# Designing an antibody Fv against an L-shaped tail fiber protein

This site asks a binder to handle opposite charges on one surface. Lysine and arginine side chains lie alongside glutamate and aspartate, with valine, leucine and tryptophan among them. Burying a charged or polar group costs it its water, so an antibody must supply suitable partners while also covering the nonpolar atoms.

The target is an L-shaped tail fiber protein from an unclassified Yonginvirus, possibly a single domain of it. All structures here are predicted, and each effect comes from comparing computed interface scores, not from measurement.

Target sequence: MSILQHSKGATFNYVFDIPDTIGNGFFRKWKATAQIRKANNNLPSGMIAQLQCYWTNESTTKQLVLSHDLTDNWPVGLAEFDVLFESVDGQSMRSSIMPVQIVRGVTQR

Starting Fv: VH: QVQLQESGPGLVKPSETLSLTCTVSGYSLTYPGYWGWIRQPPGKGLEWIGSIDYQGKTYYNPSLKTRVTISVDTSKNQFSLKLSSVTAADTAVYYCARLYEYLNDRLGGKSLVLSIWGQGTMVTVSS VL: QSALTQPPSASGSPGQSVTISCTGTSSDVGGLESLSWYQQHPGKAPKLMIYEVDERPSGVPDRFSGSKSGNTASLTVSGLQAEDEADYYCSSEIAKATFVFGGGTKLTVL

The predicted pose of the binder on its target:
């Protein structure tokens, strides 16, 4: 089992699959927010980036794309991200934490 | 889940400053978000007073702008309303609210809506 | 005068449908693309019923529906029940984080 790797300077992309137990369209009109941070660092200085969130299909809400274009200045080391979903009436759901190893100029897989 | 609760004095003398606080639970005010104040004079309609975002940027009703100050205190997870030089016309129920940001498909951009309201607090301006 | 105009009252009998209108009177409200509706029972806080013209939060019964045509938005309450007796306000975001409300409509269930 390997940790996700990201070579700094490349576009960051991750496709988050919504579990099958959650029906199609469940997150329609929900706000999705994702941040990538240095591991175990919830201080303002631990913030690496706010990730863009968009669905591959807005009607089914089964695959959420997390992306960030400019990663040249991302710190090498262990980072992590998750997704927070929020409905207009204040309900919230949170994904599992995803670890990612940021590496210098090398893409492995 | 997000909850809002207004607090402050129920009686304010004319010419003084009305001061209210909204305590937010279930959401950190250090996170992106918008928050607002609305009032309703007895037997009358709703009036938006102003809004504030998590970075402290304020938006005020032009009719009240010279007398209103909204601020945020992230350490207490509260945002506040001050309305100066009050008169009897400022007697109202005051509500705090969360502004929910959504993608507006009809505009192709972001919009806000007053999604979660506090229970309201009555403020009477009287000698 | 508000940039959004509502009739001061509306009424219907149980089981019937009632429509409450909200008409834009200023360019500030545009084509009402951000129009929302709030229900308020006496002594209670307003509750969001409809946003973005016709989007319904999950906790709102589907007998509440919204629409618009031209400069007029409408809230329709079908299968009218006694508990629907309340004040109803329309509202629009006219600039970032800036709002106007209609004057409100008192719905009476006969």
């Amino acid at each position: 089992m390997s940790i996700l790797q990201h070579s700094k300077g490349a576009t960051f992309n991750y496709v988050f699959d919504i579990p099958d137990t959650i029906g199609n369209g469940f997150f329609r009109k929900w706000k999705a927010t994702a941040q990538i941070r240095k591991a175990n660092n919830n201080l303002p200085s631990g913030m690496i980036a706010q990730l863009q969130c968009y669905w591959t299909n807005e009607s089914t809400t089964k695959q959420l794309v997390l992306s960030h274009d400019l990663t040249d200045n991302w710190p090498v080391g262990l980072a992590e991200f998750d997704v927070l979903f929020e409905s207009v009436d204040g309900q919230s759901m949170r994904s599992s934490i995803m670890p990612v190893q940021i590496v210098r100029g090398v893409t492995q897989r | 889940q997000v909850q809002l609760q207004e607090s402050g004095p129920g009686l304010v003398k004319p010419s003084e400053t009305l001061s209210l606080t909204c305590t937010v639970s279930g959401y950190s005010l250090t996170y992106p978000g918008y928050w607002g104040w609305i009032r309703q004079p007895p037997g009358k309609g709703l009036e938006w007073i102003g809004s504030i975002d998590y970075q402290g940027k304020t938006y005020y009703n032009p009719s009240l702008k010279t007398r209103v100050t909204i601020s945020v205190d992230t350490s207490k997870n509260q945002f506040s309303l001050k309305l100066s030089s009050v008169t009897a016309a400022d007697t109202a129920v005051y509500y705090c609210a969360r502004l929910y940001e959504y993608l507006n498909d009809r505009l192709g951009g972001k919009s806000l809506v007053l999604s979660i309201w506090g229970q309201g607090t009555m403020v009477t301006v009287s000698s | 005068q508000s940039a959004l105009t509502q009739p001061p009252s509306a009424s219907g009998s149980p089981g019937q449908s009632v429509t409450i209108s909200c008409t834009g009177t200023s360019s500030d409200v545009g084509g009402l693309e951000s129009l929302s509706w709030y229900q308020q029972h006496p002594g209670k806080a307003p509750k969001l019923m409809i946003y973005e013209v016709d989007e319904r939060p999950s906790g709102v019964p589907d007998r509440f529906s919204g629409s618009k045509s031209g400069n007029t938005a409408s809230l329709t309450v079908s299968g009218l029940q006694a508990e629907d007796e309340a004040d109803y306000y329309c509202s629009s975001e006219i600039a970032k984080a800036t709002f106007v409300f209609g004057g409100g409509t008192k719905l009476t269930v006969l």

Numbering runs sequentially along each chain and follows no antibody scheme. Antibody residues are marked heavy-chain or light-chain. Each candidate is built on, and compared with, the baseline, which is the best design so far.

1. Heavy-chain Y100F removes a hydroxyl from CDR-H3. The tyrosine hydrogen-bonds to the target backbone at Lys29, Lys31 and Glu86, and rests against Lys31, Ser87 and Val88. The candidate is superior by the score and becomes the baseline. Phenylalanine gives up the hydrogen bonds but lies against target Lys31, Glu86, Ser87 and Val88. The hydroxyl's bonds may not repay the cost of burying it.

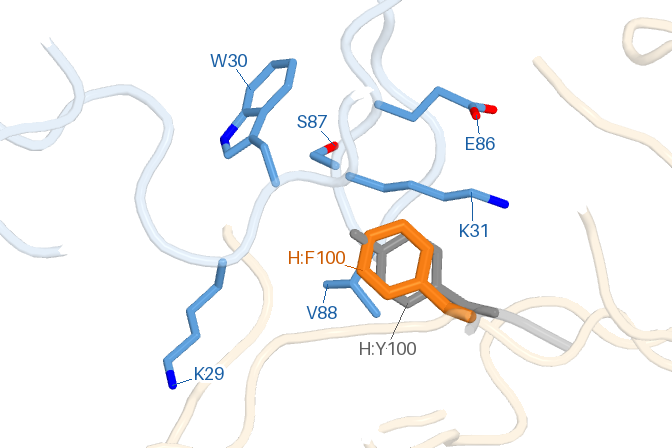
Heavy-chain Y100F beside target Lys29, Lys31, Glu86 and Val88, with the old side chain gray, the new one orange and target residues blue. In every panel, a dashed line is a polar contact in that particular model; the description keeps to bonds found in a majority of the models.

2. Light-chain Y51D puts a short acid in place of a framework tyrosine that covers target Val88. The mutation is computed to be strongly unfavorable and is dropped. The model no longer places the antibody with confidence. A carboxylate is a poor neighbor for valine and probably cannot fill the space the ring leaves.

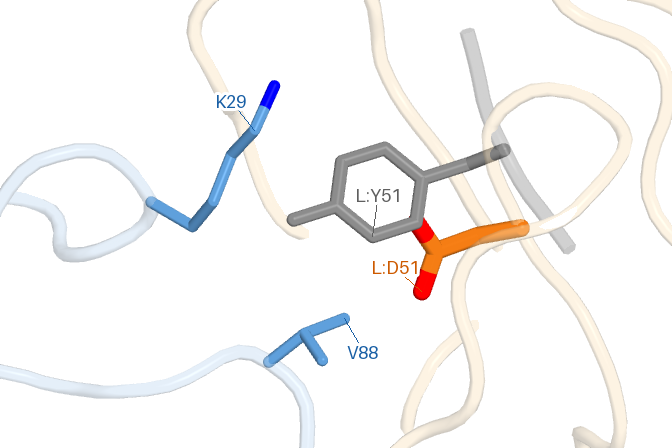
Light-chain Y51D with target Lys29 and Val88.

3. Heavy-chain G33L/S115T enlarges a CDR-H1 glycine that grazes target Lys31 and a CDR-H3 serine that lies against target Val88. This candidate is inferior by the score, so the baseline stands. The leucine meets Lys31, but the threonine makes only faint contact with Val88. Heavy-chain Glu101 and Asp105 gain salt bridges, while heavy-chain Arg98 and light-chain Glu55 lose theirs. The rearrangement cannot be assigned to either mutation alone.

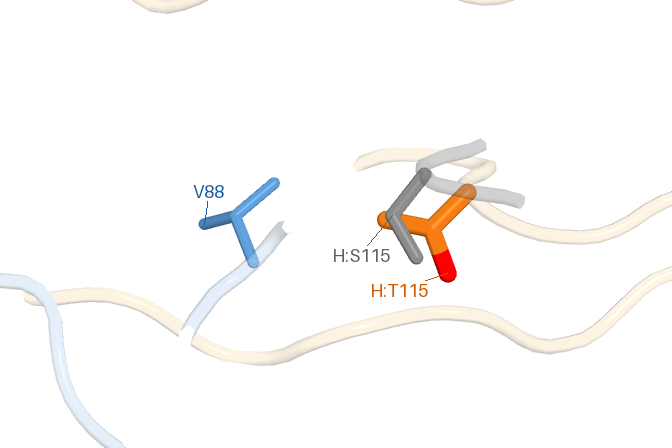
Heavy-chain S115T with target Val88.

4. Heavy-chain L103F alters a CDR-H3 leucine that touches target Glu58 and hydrogen-bonds through its backbone to target Lys29. The result is computed to be favorable, and the mutation joins the baseline. Phenylalanine keeps both interactions, so the contacts do not explain the gain. A broad ring may simply cover the carbons of Glu58 better.

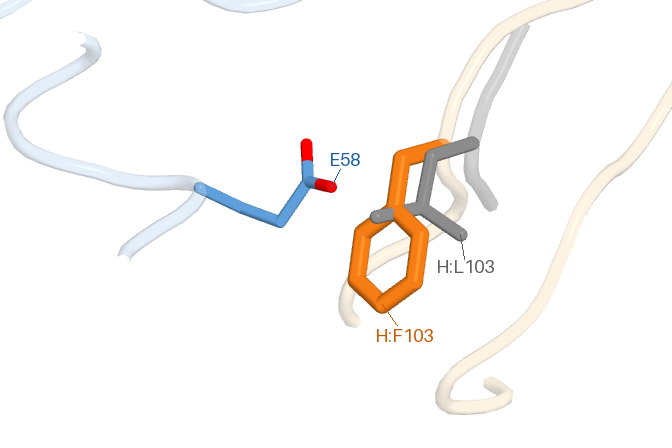
Heavy-chain L103F with target Glu58.

5. The next candidate pairs heavy-chain Y31R with light-chain S58A. The CDR-H1 tyrosine rests on target Gln35 and Leu84, and the CDR-L2 serine hydrogen-bonds to target Asp89. The score is essentially unchanged, and neither mutation is kept. Arginine finds a hydrogen bond to target Thr33, while alanine only brushes Asp89 and Gln91. Both changes may be tolerated, or their effects may cancel.

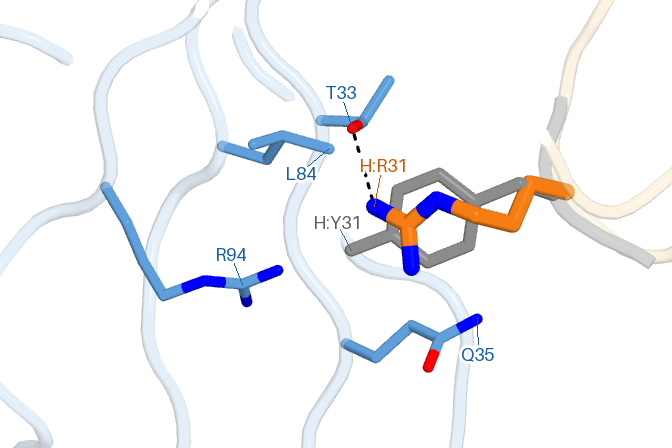
Heavy-chain Y31R with target Thr33, Gln35, Leu84 and Arg94.

6. Light-chain Y51V/S58P replaces the ring over target Val88 and the serine bonded to target Asp89. By the score the pair is far inferior, and it is discarded. Valine makes no lasting contact, and proline touches Asp89 without a hydrogen bond. Since the serine could be replaced in candidate 5, the missing ring is the likelier cause, although proline may also strain the loop.

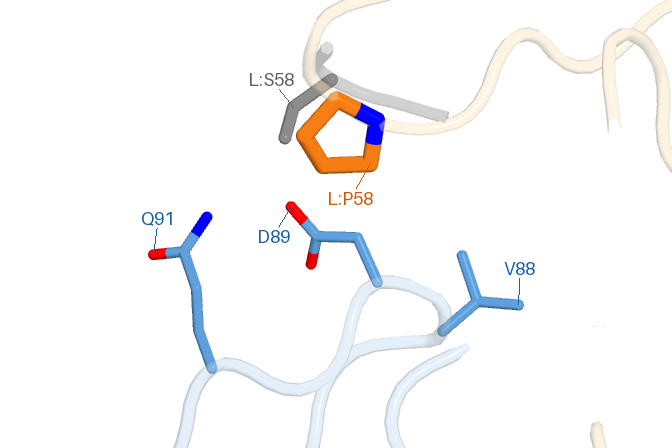
Light-chain S58P with target Val88, Asp89 and Gln91.

7. Heavy-chain Y31I and light-chain Y51K replace two tyrosines, the first against target Gln35 and Leu84, the second against Val88. The combination is computed to be highly unfavorable, leaving the baseline intact. No reliable arrangement of the complex emerges. The result agrees with a need for a ring at light-chain position 51, but the isoleucine may contribute.

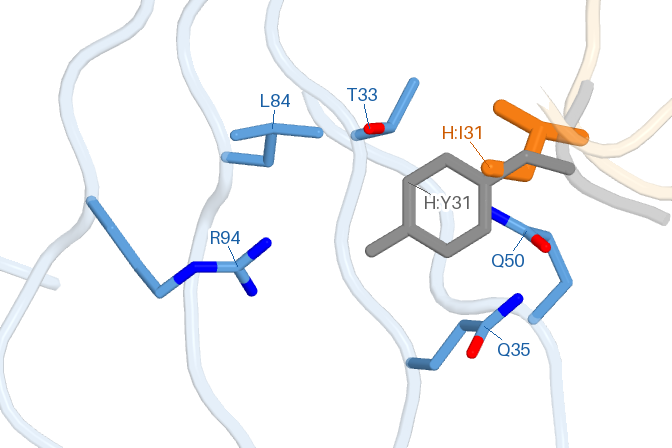
Heavy-chain Y31I with target Thr33, Gln35, Gln50 and Leu84.

8. Heavy-chain P32S accompanies light-chain E55W. The CDR-H1 proline touches target Gln50 and makes a backbone hydrogen bond to Lys31, while the CDR-L2 glutamate pairs with target Arg28 and lies against Lys29. The candidate is about level with the baseline and is not adopted. Serine makes only light contacts, but tryptophan lies along both Arg28 and Lys29, and heavy-chain Tyr31 gains contacts with target Met47 and Gln50. An aromatic face against long basic side chains may make up for the lost salt bridge.

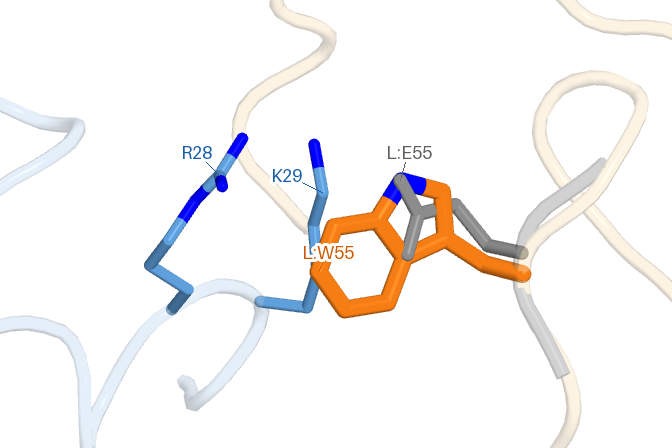
Light-chain E55W with target Arg28 and Lys29.

9. Heavy-chain F103L restores leucine in place of the ring beside target Glu58, and light-chain Y51I replaces the ring on target Val88. The candidate proves far inferior by the score and is set aside. Leucine keeps the same partners, whereas isoleucine touches target Lys29 instead of Val88. The reversion presumably surrenders an earlier gain, and a branched aliphatic side chain again seems a poor substitute for the tyrosine.

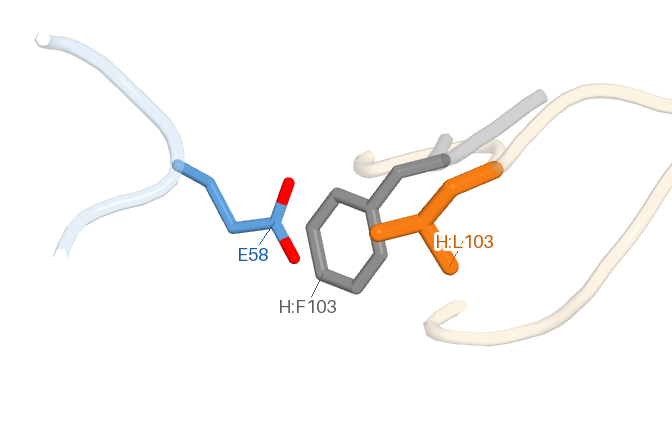
Heavy-chain F103L with target Glu58.

10. Heavy-chain P32W and light-chain E55Q revisit the proline near target Lys31 and Gln50 and the glutamate paired with Arg28. Together they are computed to be very unfavorable, and neither is retained. Tryptophan meets target Thr33 and Gln50, but the backbone bond to Lys31 disappears. Glutamine keeps only the contact with Lys29, offering Arg28 neither a charge nor a ring. Either change could be responsible.

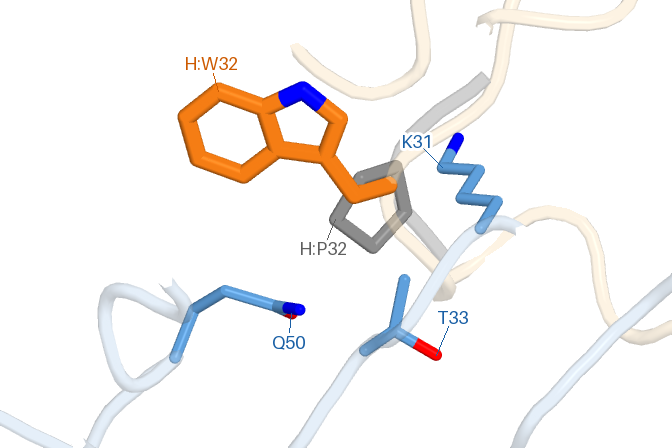
Heavy-chain P32W with target Lys31, Thr33 and Gln50.

11. Heavy-chain Y27F and light-chain Y51F each remove a hydroxyl. In the baseline, the first tyrosine hydrogen-bonds to target Lys31 and touches Glu86, and the second covers Val88. The score hardly moves, so both tyrosines stay. The heavy-chain phenylalanine loses the bond but still touches Glu86, and the light-chain one contacts both Lys29 and Val88. The rings appear to matter more than the hydroxyls.

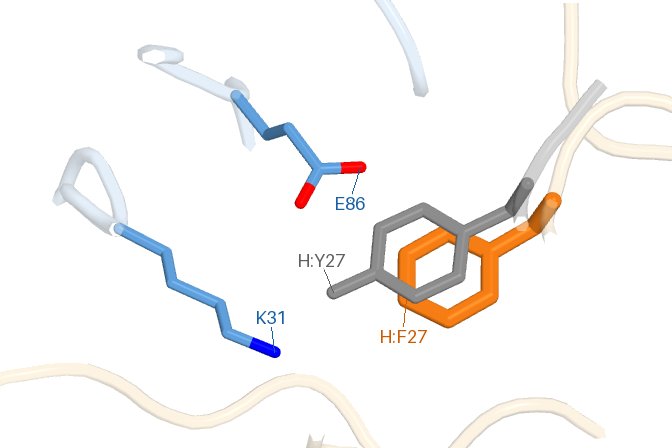
Heavy-chain Y27F with target Lys31 and Glu86.

12. Heavy-chain F103Y adds a hydroxyl to the ring that lies against target Glu58. The mutation is computed to be roughly neutral, and phenylalanine remains. Tyrosine preserves that contact and the backbone bond to target Lys29. Its hydroxyl finds no target partner, which suggests that the ring is the useful part.

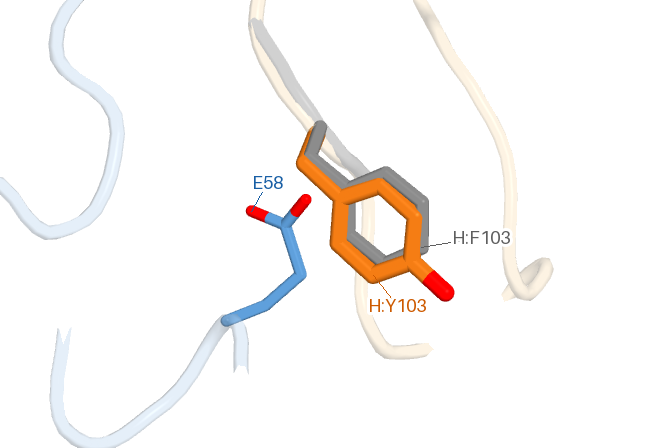
Heavy-chain F103Y with target Glu58.

13. Heavy-chain G33K/F100H changes the glycine that grazes target Lys31 and the ring against Lys31, Glu86, Ser87 and Val88. This pair is superior by the score and forms the new baseline. Lysine makes a salt bridge with Glu86. Histidine hydrogen-bonds to the Lys29 backbone and touches Trp30, Lys31, Ser87 and Val88. Heavy-chain Tyr27 switches its hydrogen bond from Lys31 to Glu86, heavy-chain Pro32 loses its backbone bond, and heavy-chain Glu101 pairs with Lys31. Better charge matching is a plausible reason, even though heavy-chain Lys110 now lies near Lys31, but the two mutations cannot be credited separately.

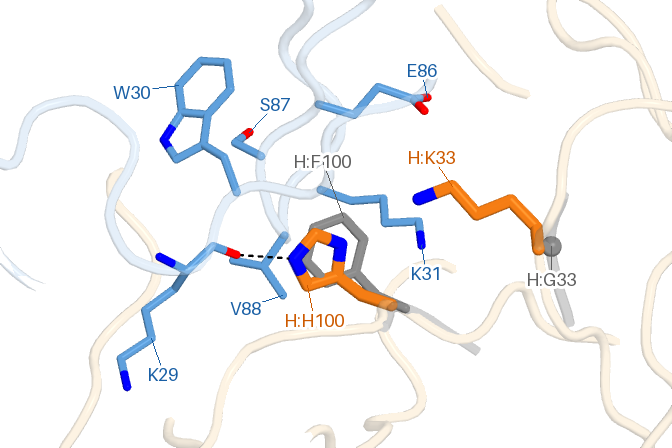
Heavy-chain G33K/F100H with target Lys29, Trp30, Lys31, Glu86 and Val88.

14. Heavy-chain G108K/I116H alters two CDR-H3 residues, a glycine with no persistent target contact and an isoleucine that brushes target Val88 and Gly90. The pair is computed to be favorable and is carried forward. Lysine makes no stable contact either, and histidine adds only a light touch on Asp89. Elsewhere, heavy-chain Tyr31 gains a hydrogen bond to Glu86 and light-chain Ser58 a backbone bond to Asp89, while heavy-chain Arg98 loses its salt bridge to Glu86. The direct contacts explain little, so the benefit may come from a shift in the loops.

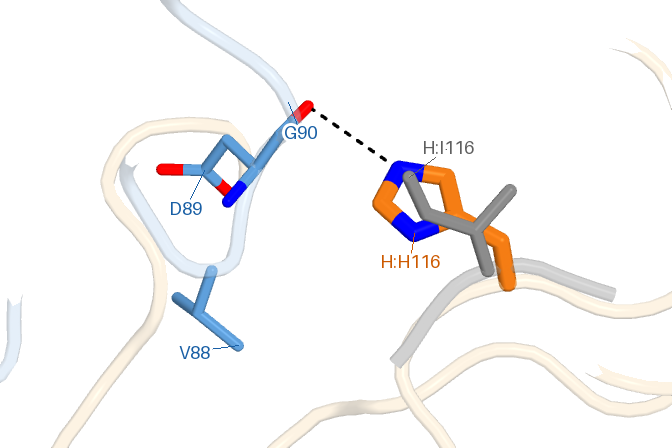
Heavy-chain I116H with target Val88, Asp89 and Gly90.

15. Heavy-chain Y31D/F103Y combines the added hydroxyl beside target Glu58 with replacement of a tyrosine that now hydrogen-bonds to target Thr33 and Glu86 and touches Leu84. The score marks this candidate as inferior, and the baseline holds. The new tyrosine keeps the phenylalanine's contacts and heavy-chain Arg98 regains its salt bridge, but aspartate loses hold of the target. Because F103Y was neutral on an earlier baseline, Y31D is the probable cause, placing a short acid near the acidic Glu86.

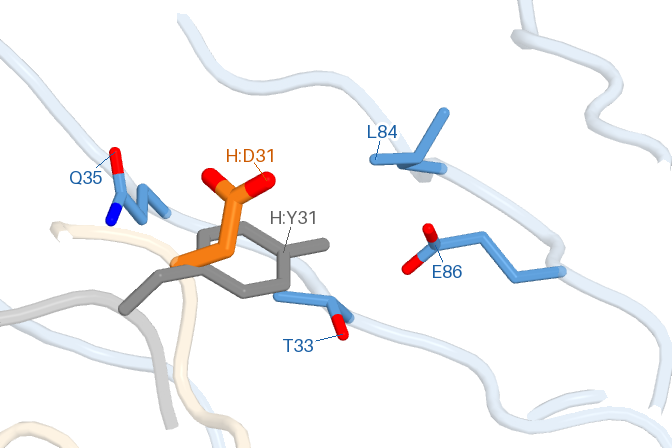
Heavy-chain Y31D with target Thr33, Gln35, Leu84 and Glu86.

16. Heavy-chain E101Y/F103Y puts tyrosines in place of the CDR-H3 glutamate paired with target Lys31 and the phenylalanine against Glu58. The outcome is computed to be strongly unfavorable, and the pair is rejected. Heavy-chain Tyr103 keeps the usual contacts, while heavy-chain Tyr101 touches Lys31 but cannot balance its charge. Heavy-chain Tyr31 also loses its bond to Glu86. With F103Y previously neutral, removal of the glutamate is the likely reason.

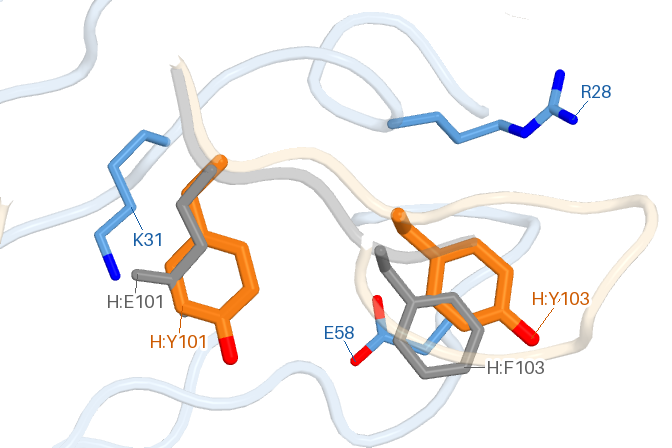
Heavy-chain E101Y/F103Y with target Arg28, Lys31 and Glu58.

17. Heavy-chain H100W and light-chain Y51W enlarge two rings that touch target Val88. The histidine also contacts Trp30 and Ser87 and bonds to the Lys29 backbone, and the tyrosine also touches Lys29. The candidate is far inferior by the score and is not kept. Both tryptophans reach Val88, but the histidine's hydrogen bond and Trp30 contact are gone, and heavy-chain Tyr31 and Pro32 no longer pack against target Thr33. Two bulky indoles may crowd the site, though neither is tested alone.

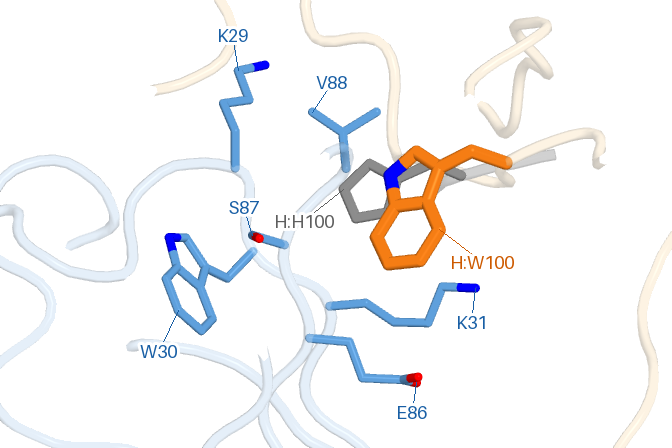
Heavy-chain H100W with target Lys29, Trp30, Lys31, Glu86 and Val88.

The best design is candidate 14, which carries heavy-chain G33K/Y100H/L103F/G108K/I116H and the original light chain. It is far superior to the starting Fv by the score, and its interface is predicted with confidence.

Final Fv: VH: QVQLQESGPGLVKPSETLSLTCTVSGYSLTYPKYWGWIRQPPGKGLEWIGSIDYQGKTYYNPSLKTRVTISVDTSKNQFSLKLSSVTAADTAVYYCARLHEYFNDRLKGKSLVLSHWGQGTMVTVSS VL: QSALTQPPSASGSPGQSVTISCTGTSSDVGGLESLSWYQQHPGKAPKLMIYEVDERPSGVPDRFSGSKSGNTASLTVSGLQAEDEADYYCSSEIAKATFVFGGGTKLTVL

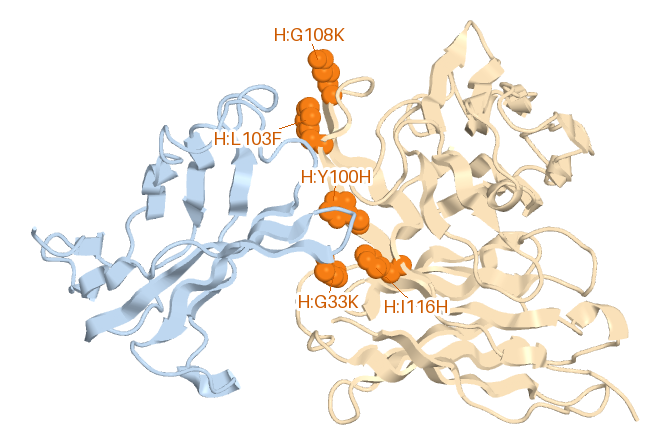
The final complex, with the target pale blue, the Fv pale orange and side chains that differ from the start as orange spheres.

The predictions favor single aromatic rings around target Val88. Light-chain position 51 suits tyrosine or phenylalanine, and every candidate with an aliphatic, charged or larger residue there fares much worse, although only aspartate is tested alone. Heavy-chain position 100 suits phenylalanine over tyrosine, or histidine when accompanied by heavy-chain Lys33. Beside target Glu58, heavy-chain position 103 favors phenylalanine or tyrosine over leucine.

The modelled interface also matches charges locally. Heavy-chain Glu101 pairs with target Lys31, and heavy-chain Asp105 with light-chain Glu52 and Glu55 serves target Arg28 and Lys29. Target Glu86 takes a positive charge from heavy-chain Lys33 and hydrogen bonds from heavy-chain Tyr27 and Tyr31, while light-chain Ser58 bonds to target Asp89. Heavy-chain Lys108 and His116 are favored as a pair despite little direct contact. The predictions argue against an acid at heavy-chain position 31, loss of the acid facing target Lys31, paired tryptophans around Val88 and, most consistently, removal of the ring at light-chain position 51.